Designing a minibinder against a Pseudomonas YafO family toxin

The site on this Pseudomonas toxin, a YafO family member from a type II toxin-antitoxin system, mixes acidic side chains with exposed hydrophobic ones. A binder must cover the nonpolar surface without leaving nearby carboxylates buried and unpaired. All structures here are computed, and the effect of each change is inferred from them, not measured.

The target sequence is: MVRIDVHPVFVDQFSSEDQDEVDLRESLIASFTRWIERGTHPDFGKDVTYRDPEGSVVPESGLRHVHITPALGADEEQCRKWEKYRTSNTHLVYVRADTGPHLLLYYFEHDAHRQARADQYRWLKALGRAADQWLKENKLYPCLREEVA

The starting binder, of 93 residues, is: MATLRLRQTAPSDATGRYRLTVRIPGMILLVRLKEFPSPAAARAYLLRIRDPIADRLREAQRRAGNPNIRARIRLFDVRRGDRLVEVGTLTVD

Folding the sequences together gives this model.
Amino acid sequence: MVRIDVHPVFVDQFSSEDQDEVDLRESLIASFTRWIERGTHPDFGKDVTYRDPEGSVVPESGLRHVHITPALGADEEQCRKWEKYRTSNTHLVYVRADTGPHLLLYYFEHDAHRQARADQYRWLKALGRAADQWLKENKLYPCLREEVA
Amino acid sequence: MATLRLRQTAPSDATGRYRLTVRIPGMILLVRLKEFPSPAAARAYLLRIRDPIADRLREAQRRAGNPNIRARIRLFDVRRGDRLVEVGTLTVD
């Protein structure tokens, strides 16, 4: 059975008082779980490590993201990139430990590349520190292998 | 055939800040953060994306084995504390 932990930072992105927000949160967790368990999901695409900033907690914590199908109403260019490369600007940020546990950490709903790089990677570094803390608290080590779907 | 039904739930101004959401149960990404200067602009946008919504709705029904799934639509008046001013559904036959 695959262990998947969900970080409070992820949960806090969704209002608990709005049923549609709760439905989205739970749908993301369920879809992510299925993706990890089965190795594929029709709405999930390229799975990539974060490499920048080099030498920082970001790559060292094993922080990764998986691309999700483009938002509804995406233009033809976005749809073409998804069909050909399975890439998008909607990402789930997560960590894979070398012994199998996963941490679901953050959801970039739009402009994911720009948001990750913003303010000299300030937020991405914060996510990396949260990932590192989770690894240490659970006596886990990050899986640092690059896997491309 | 895709059928869009909308109903006003509170008064709205012709000009303002309105946030549109479109959800399909069990699907992960639809419309959540998009804002419009008027309810009319939001409705015009819904009509433009009606067929894409219907396509995703049919996929959700197929994945769940449930033909009764419908898309849920909500329009919020951001200037009035996200007051719900319109609700709707989209169904497919």

Changes are always made in the binder, and the residues it contacts are the target's.

In R23K+L30I, the original strand residue Arg23 forms a salt bridge with target Asp23 and lies against Asp20 and Leu24, while Leu30, in a loop, touches Leu72. The predicted effect on affinity is strongly detrimental. No reliable pose emerges, and neither of these conservative changes can be singled out.

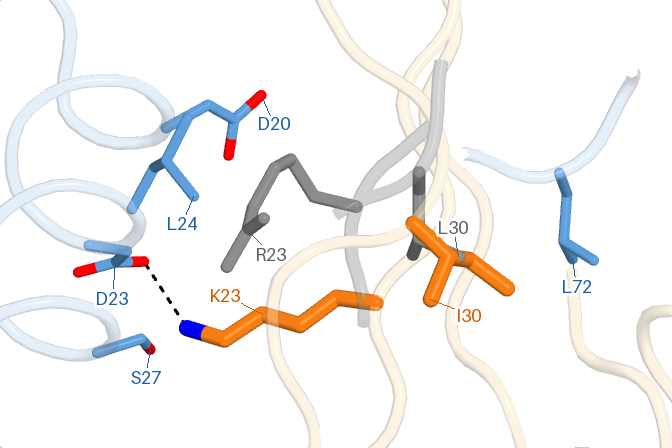
R23K+L30I near target Asp23 and Leu72, with old side chains gray, new ones orange and target residues blue. These views use one predicted model apiece and draw its polar contacts as dashes; the text follows the consensus of the predictions, so the two can differ.

I28F+L29Y alters the same loop, where Ile28 contacts target Ser27, Leu28, Asp43, Phe44 and Ile68, and Leu29 contacts Ala71, Thr90 and Glu109. Versus the starting design, this mutant is expected to bind more weakly. Phe28 adds Ser31 and Thr69, but Tyr29 touches only Thr69. Broader contact at position 28 does not ensure a better fit.

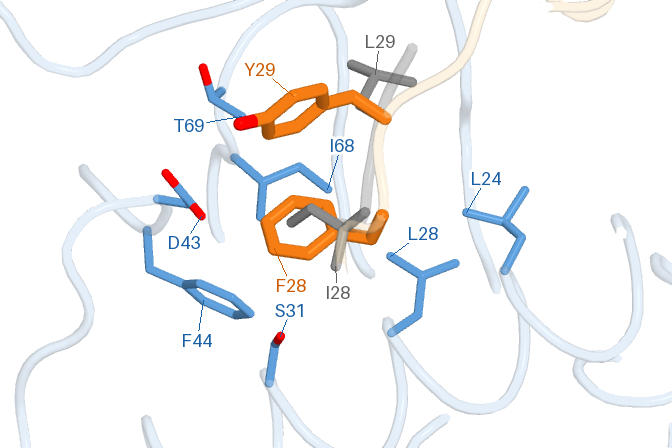
I28F+L29Y beside target Leu28, Phe44 and Thr69.

I28P+L29Y+L30R replaces those two residues along with Leu30, the contact to target Leu72. Compared with the starting design, predicted binding is stronger, and all three changes are kept. Pro28 rests on Leu28, Ser31, Asp43 and Phe44, and Tyr29 on Thr69. Arg30 lies across Leu24 and pairs with Glu21 and Glu109, partly displacing binder Arg32. Arginine plausibly suits this mixed surface, and proline may stiffen the loop, but their contributions are not separated.

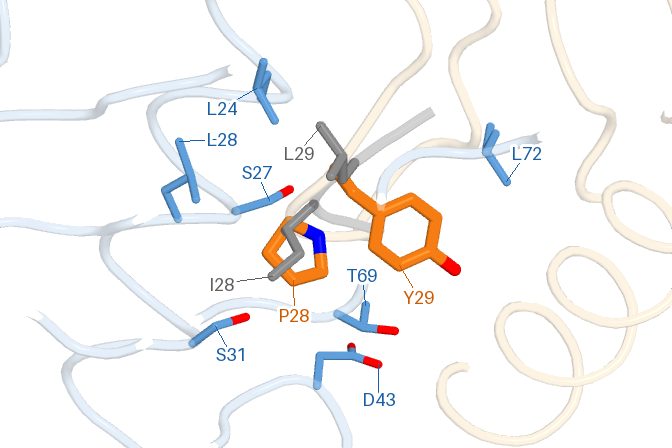
I28P+L29Y beside target Leu28, Asp43 and Thr69.

R23I+R30Q removes Arg23, now bonded to target Asp23 and Ser27, and Arg30, paired with Glu21 and Glu109. The modelled effect on affinity is very unfavorable. Ile23 retains only Asp20 and Gln30 only Leu24. Binder Arg32 regains Glu109, but apparently cannot make up for two lost charges.

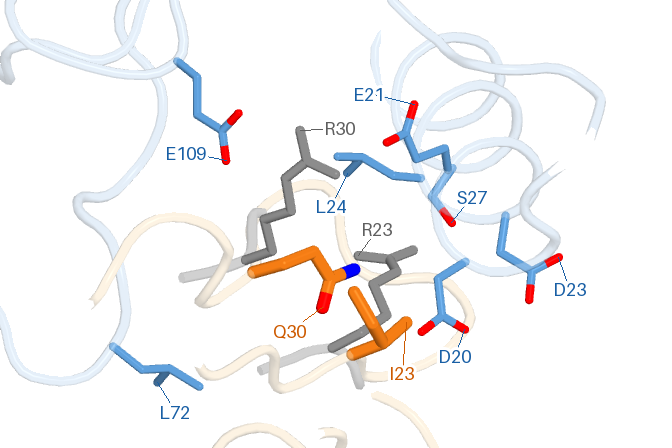
R23I+R30Q among target Glu21, Asp23 and Glu109.

P28Q+R30L+R63A replaces Pro28 beside target Phe44, Arg30 at the two glutamates, and the helix residue Arg63, which pairs with Asp43. Against the best design so far, this mutant is predicted to be a much weaker binder. It has no dependable pose, perhaps because two acidic patches lose their partners together.

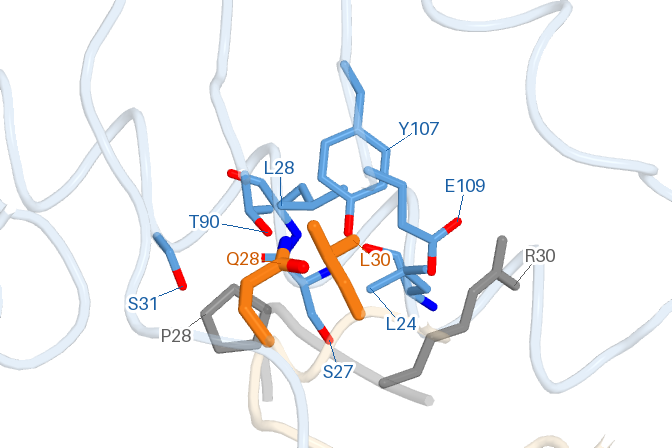
P28Q+R30L, overlaid on the earlier pose, near target Leu28 and Glu109.

In Y29D+R63M, the outgoing Tyr29 touches target Thr69, and Arg63 meets Pro42 and Asp43. Predicted binding is far weaker, and the complex is left undefined. Adding a carboxylate while removing a cation probably disfavors approach to this acidic surface.

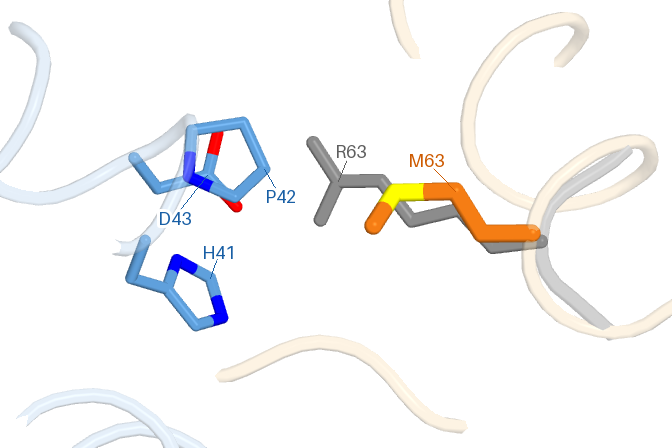
R63M, overlaid on the earlier pose, beside target Pro42 and Asp43.

Y29L+R30G exchanges the tyrosine on target Thr69 and the arginine spanning Glu21 and Glu109. The expected effect on affinity is severely detrimental. Again the binder cannot be placed with confidence. Glycine offers the glutamates no charge and may also loosen the loop.

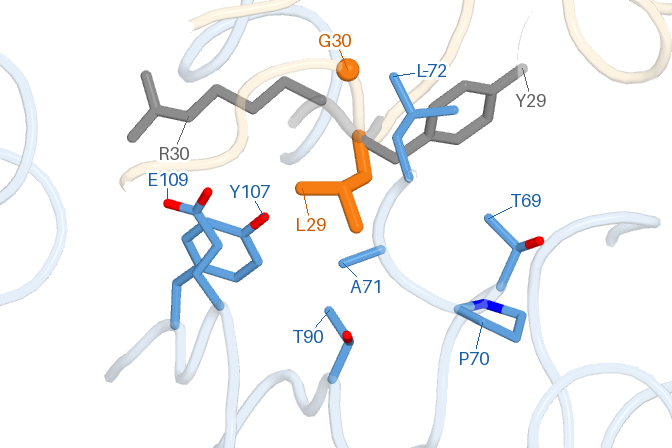
Y29L+R30G near target Thr69 and Glu109.

I49L+R74M changes a helix residue that grazes target Gly73 and a strand arginine paired with Asp18 and Asp20. Versus the best design so far, the mutant is predicted to bind more weakly. Leu49 sits more firmly on Gly73, but Met74 only brushes Asp20. The lost salt bridges probably outweigh the added packing.

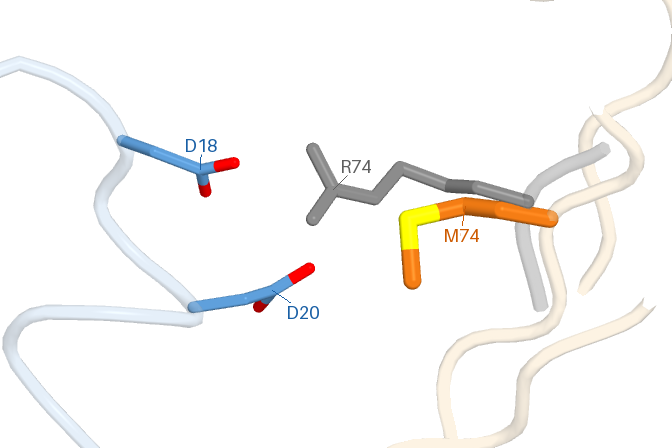
R74M beside target Asp18 and Asp20.

R23A+P25L involves Arg23, bonded to target Asp23 and Ser27, and the loop residue Pro25, which scarcely reaches Asp23. Predicted binding is much weaker. Ala23 keeps only Asp20, and binder Gly26 loses its backbone hydrogen bond to Asp23. Leu25 and binder Arg72 both engage that aspartate, but seem to be poor substitutes.

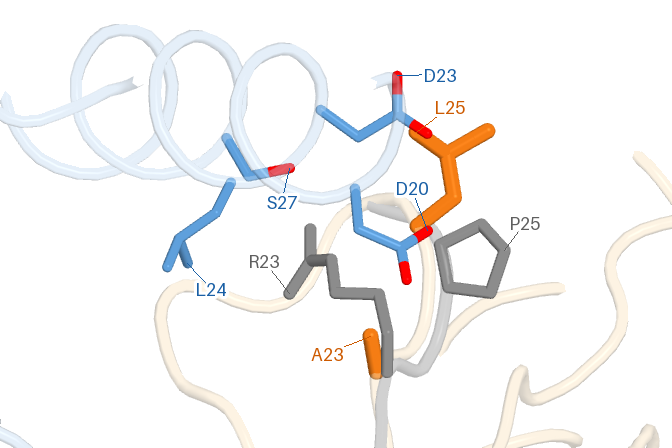
R23A+P25L near target Asp20, Asp23 and Ser27.

In G26S+M27L, Gly26 bonds through its backbone to target Asp23, and Met27 lightly touches Leu24, Ser27 and Asp43. Essentially no effect on affinity is expected, and the changes are not kept. Ser26 preserves the bond and Leu27 the faint contacts, suggesting that these side chains contribute little directly.

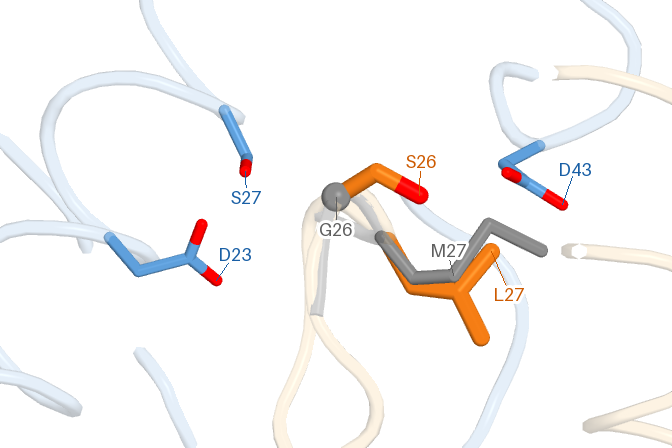
G26S+M27L beside target Asp23, Ser27 and Asp43.

A14G+L33P alters two loop residues: Ala14, with no steady target contact, and Leu33, which skims Glu109 and His110. This mutant is modelled as a stronger binder than the best design so far, which it replaces. Neither new residue makes a substantial contact, but binder Arg30 gains a backbone hydrogen bond with Leu72, and Arg32 reaches His110. Proline may help shape the loop, although Gly14 could also contribute.

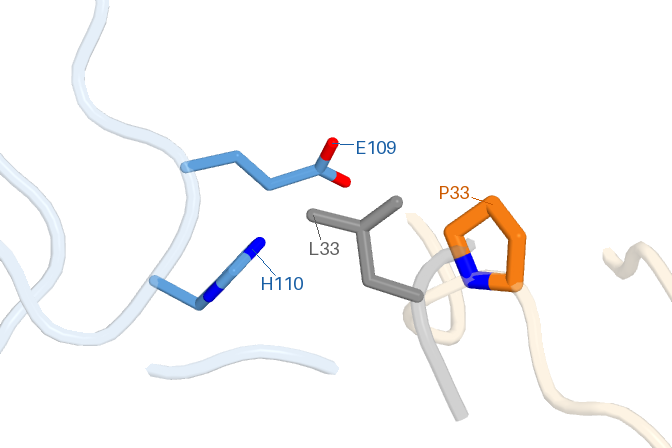
L33P beside target Glu109 and His110.

R30K+R32W+I49Y replaces Arg30 at the glutamates, Arg32 on target His110 and Ile49 near Gly73. Computed binding is far weaker. The pose shifts, Lys30 pairs with neither glutamate, Trp32 lies on Leu72 and Tyr49 makes no lasting contact. Binder Arg23 also loses its salt bridge to Asp23. Lysine may be an inadequate stand-in, or the bulky aromatics may displace the binder.

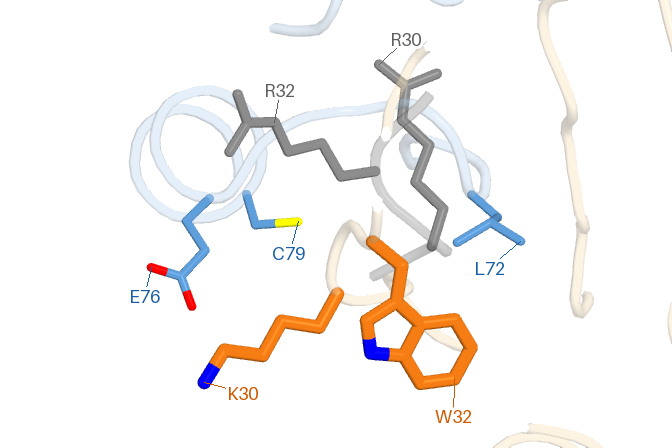
R30K+R32W, with the old binder overlaid on the new pose, near target Leu72, Glu76 and Cys79.

R30L+R56Y changes Arg30, paired with target Glu21 and Glu109, and the helix residue Arg56, which hydrogen-bonds to Thr69 and touches Leu72. The predicted effect on affinity is highly detrimental, and no credible pose remains. The starting design accommodates Leu30, so the cause may lie in the remodelled loop's reliance on arginine, or in Tyr56.

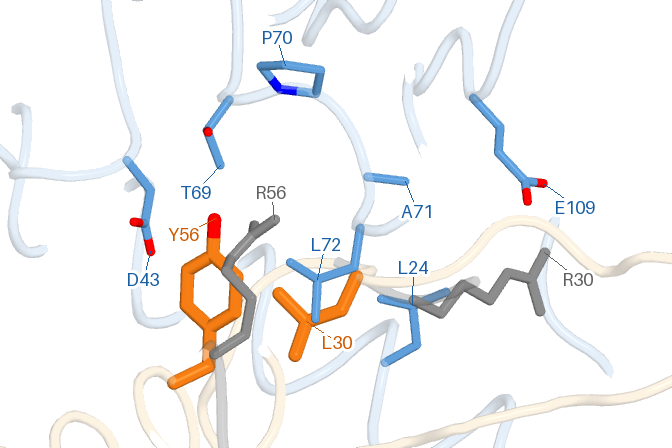
R30L+R56Y near target Thr69, Leu72 and Glu109.

M27L+F36L changes Met27, at the fringe of target Leu24, Ser27 and Asp43, and the strand residue Phe36, which has no steady target contact. The mutant is expected to bind more strongly than the best design so far, and both changes are carried forward. Leu27 remains peripheral and Leu36 makes no contact, while binder Arg32 gains a backbone bond with Leu72 and Arg72 reaches Gln19. Since M27L appeared neutral alongside G26S, an indirect effect of Leu36 is possible, but the contacts do not settle this.

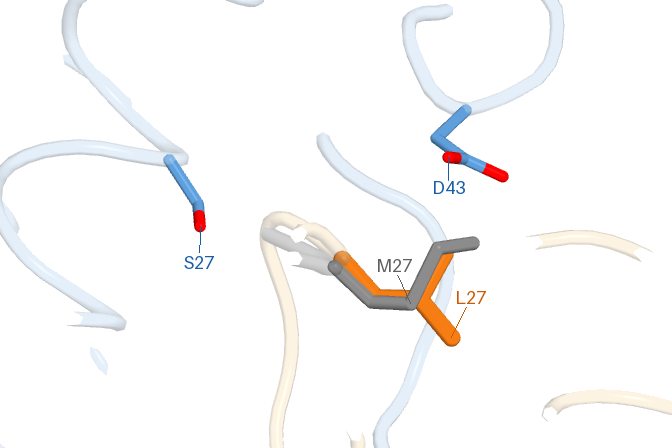
M27L beside target Ser27 and Asp43.

In R23A+Y29M, Arg23 initially bonds to target Asp23 and Ser27, and Tyr29 lies on Asp43 and Thr69. Modelled binding is much weaker. Met29 keeps both partners, whereas Ala23 retains only Asp20, and the backbone bonds from binder Gly26 and Arg30 disappear. Loss of the arginine is the likelier cause.

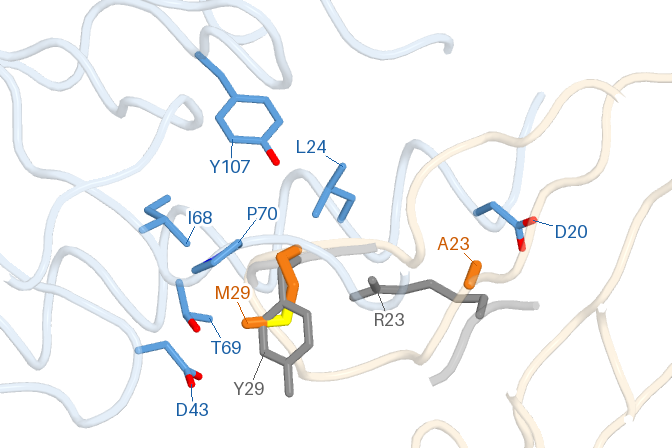
R23A+Y29M near target Asp20, Asp43 and Thr69.

Y29L+P37R+P52A replaces Tyr29 on target Asp43 and Thr69, the noncontacting loop residue Pro37, and the helix residue Pro52 on Leu72. The computed effect on affinity is strongly adverse. Leu29 moves to Leu72, which Ala52 now hardly reaches, and Arg37 finds no partner. Poorer packing may be responsible, as may the removal of two prolines.

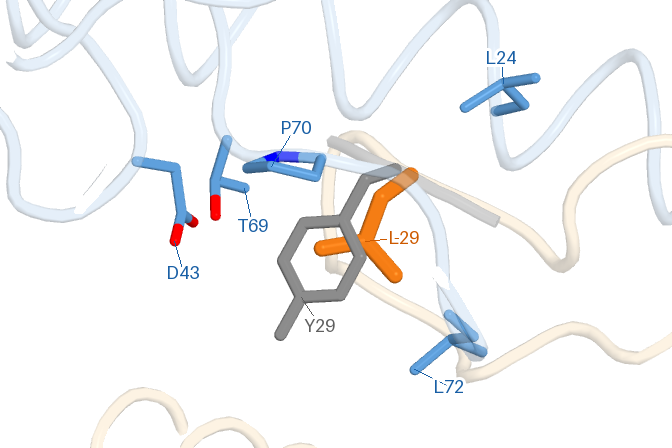
Y29L near target Asp43, Thr69 and Leu72.

R30G+V31L changes the arginine bridging target Glu21 and Glu109 and its loop neighbor, which rests on Leu72. Versus the best design so far, the mutant is expected to be a far weaker binder. Leu31 still touches Leu72 and Gly30 keeps the backbone bond to it, which implicates the missing arginine side chain.

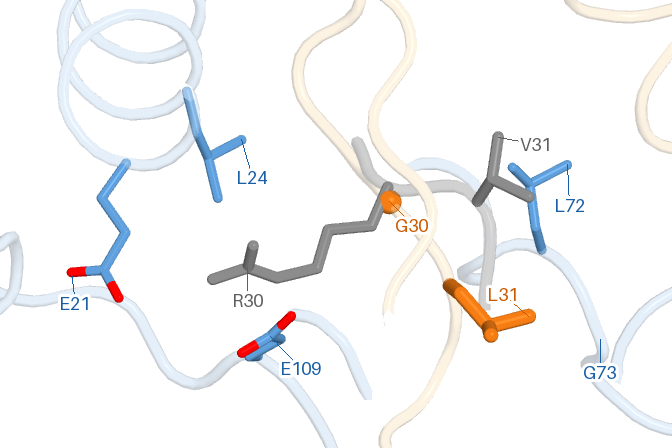
R30G+V31L near target Glu21, Leu72 and Glu109.

V31A+R72L replaces Val31 on target Leu72 and the strand residue Arg72, which touches Gln19 and pairs with Asp20. Predicted binding is far weaker. Ala31 keeps its contact, but the new leucine has none, the pose shifts, and the loop's backbone bonds to target Asp23 and Leu72 are lost. Both the smaller side chain and the lost charge could unseat the binder.

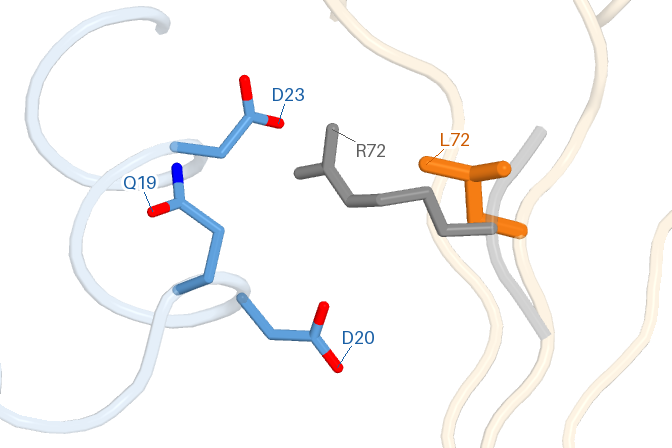
R72L near target Gln19, Asp20 and Asp23.

The best design overall carries A14G+M27L+I28P+L29Y+L30R+L33P+F36L. It has a confidently modelled interface and is predicted to bind far more strongly than the starting design.

Its sequence is: MATLRLRQTAPSDGTGRYRLTVRIPGLPYRVRPKELPSPAAARAYLLRIRDPIADRLREAQRRAGNPNIRARIRLFDVRRGDRLVEVGTLTVD

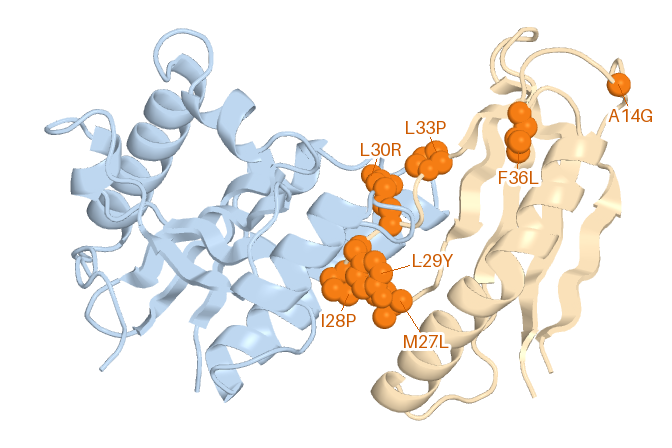
The final complex, with the target pale blue, the binder pale orange and side chains that differ from the start as orange spheres.

The predictions favor a binder that meets each acidic patch with arginine: Arg23 for target Asp23, Arg30 for Glu21 and Glu109, Arg63 for Asp43, Arg72 for Asp20, and Arg74 for Asp18 and Asp20. The evidence is fullest at positions 23 and 30, where the long side chains also cover target Leu24, although every mutant combines several changes.

Between these charges, the favored loop places a compact Pro28 against target Leu28 and Phe44, and an aromatic Tyr29 on Asp43 and Thr69. Binder Val31, Pro52 and Arg56 surround target Leu72, while the backbone at positions 26, 30 and 32 hydrogen-bonds to Asp23 and Leu72. The predictions disfavor mutants that replace these arginines, even with lysine, add an acid to the loop, or bring in further bulky aromatics at the interface.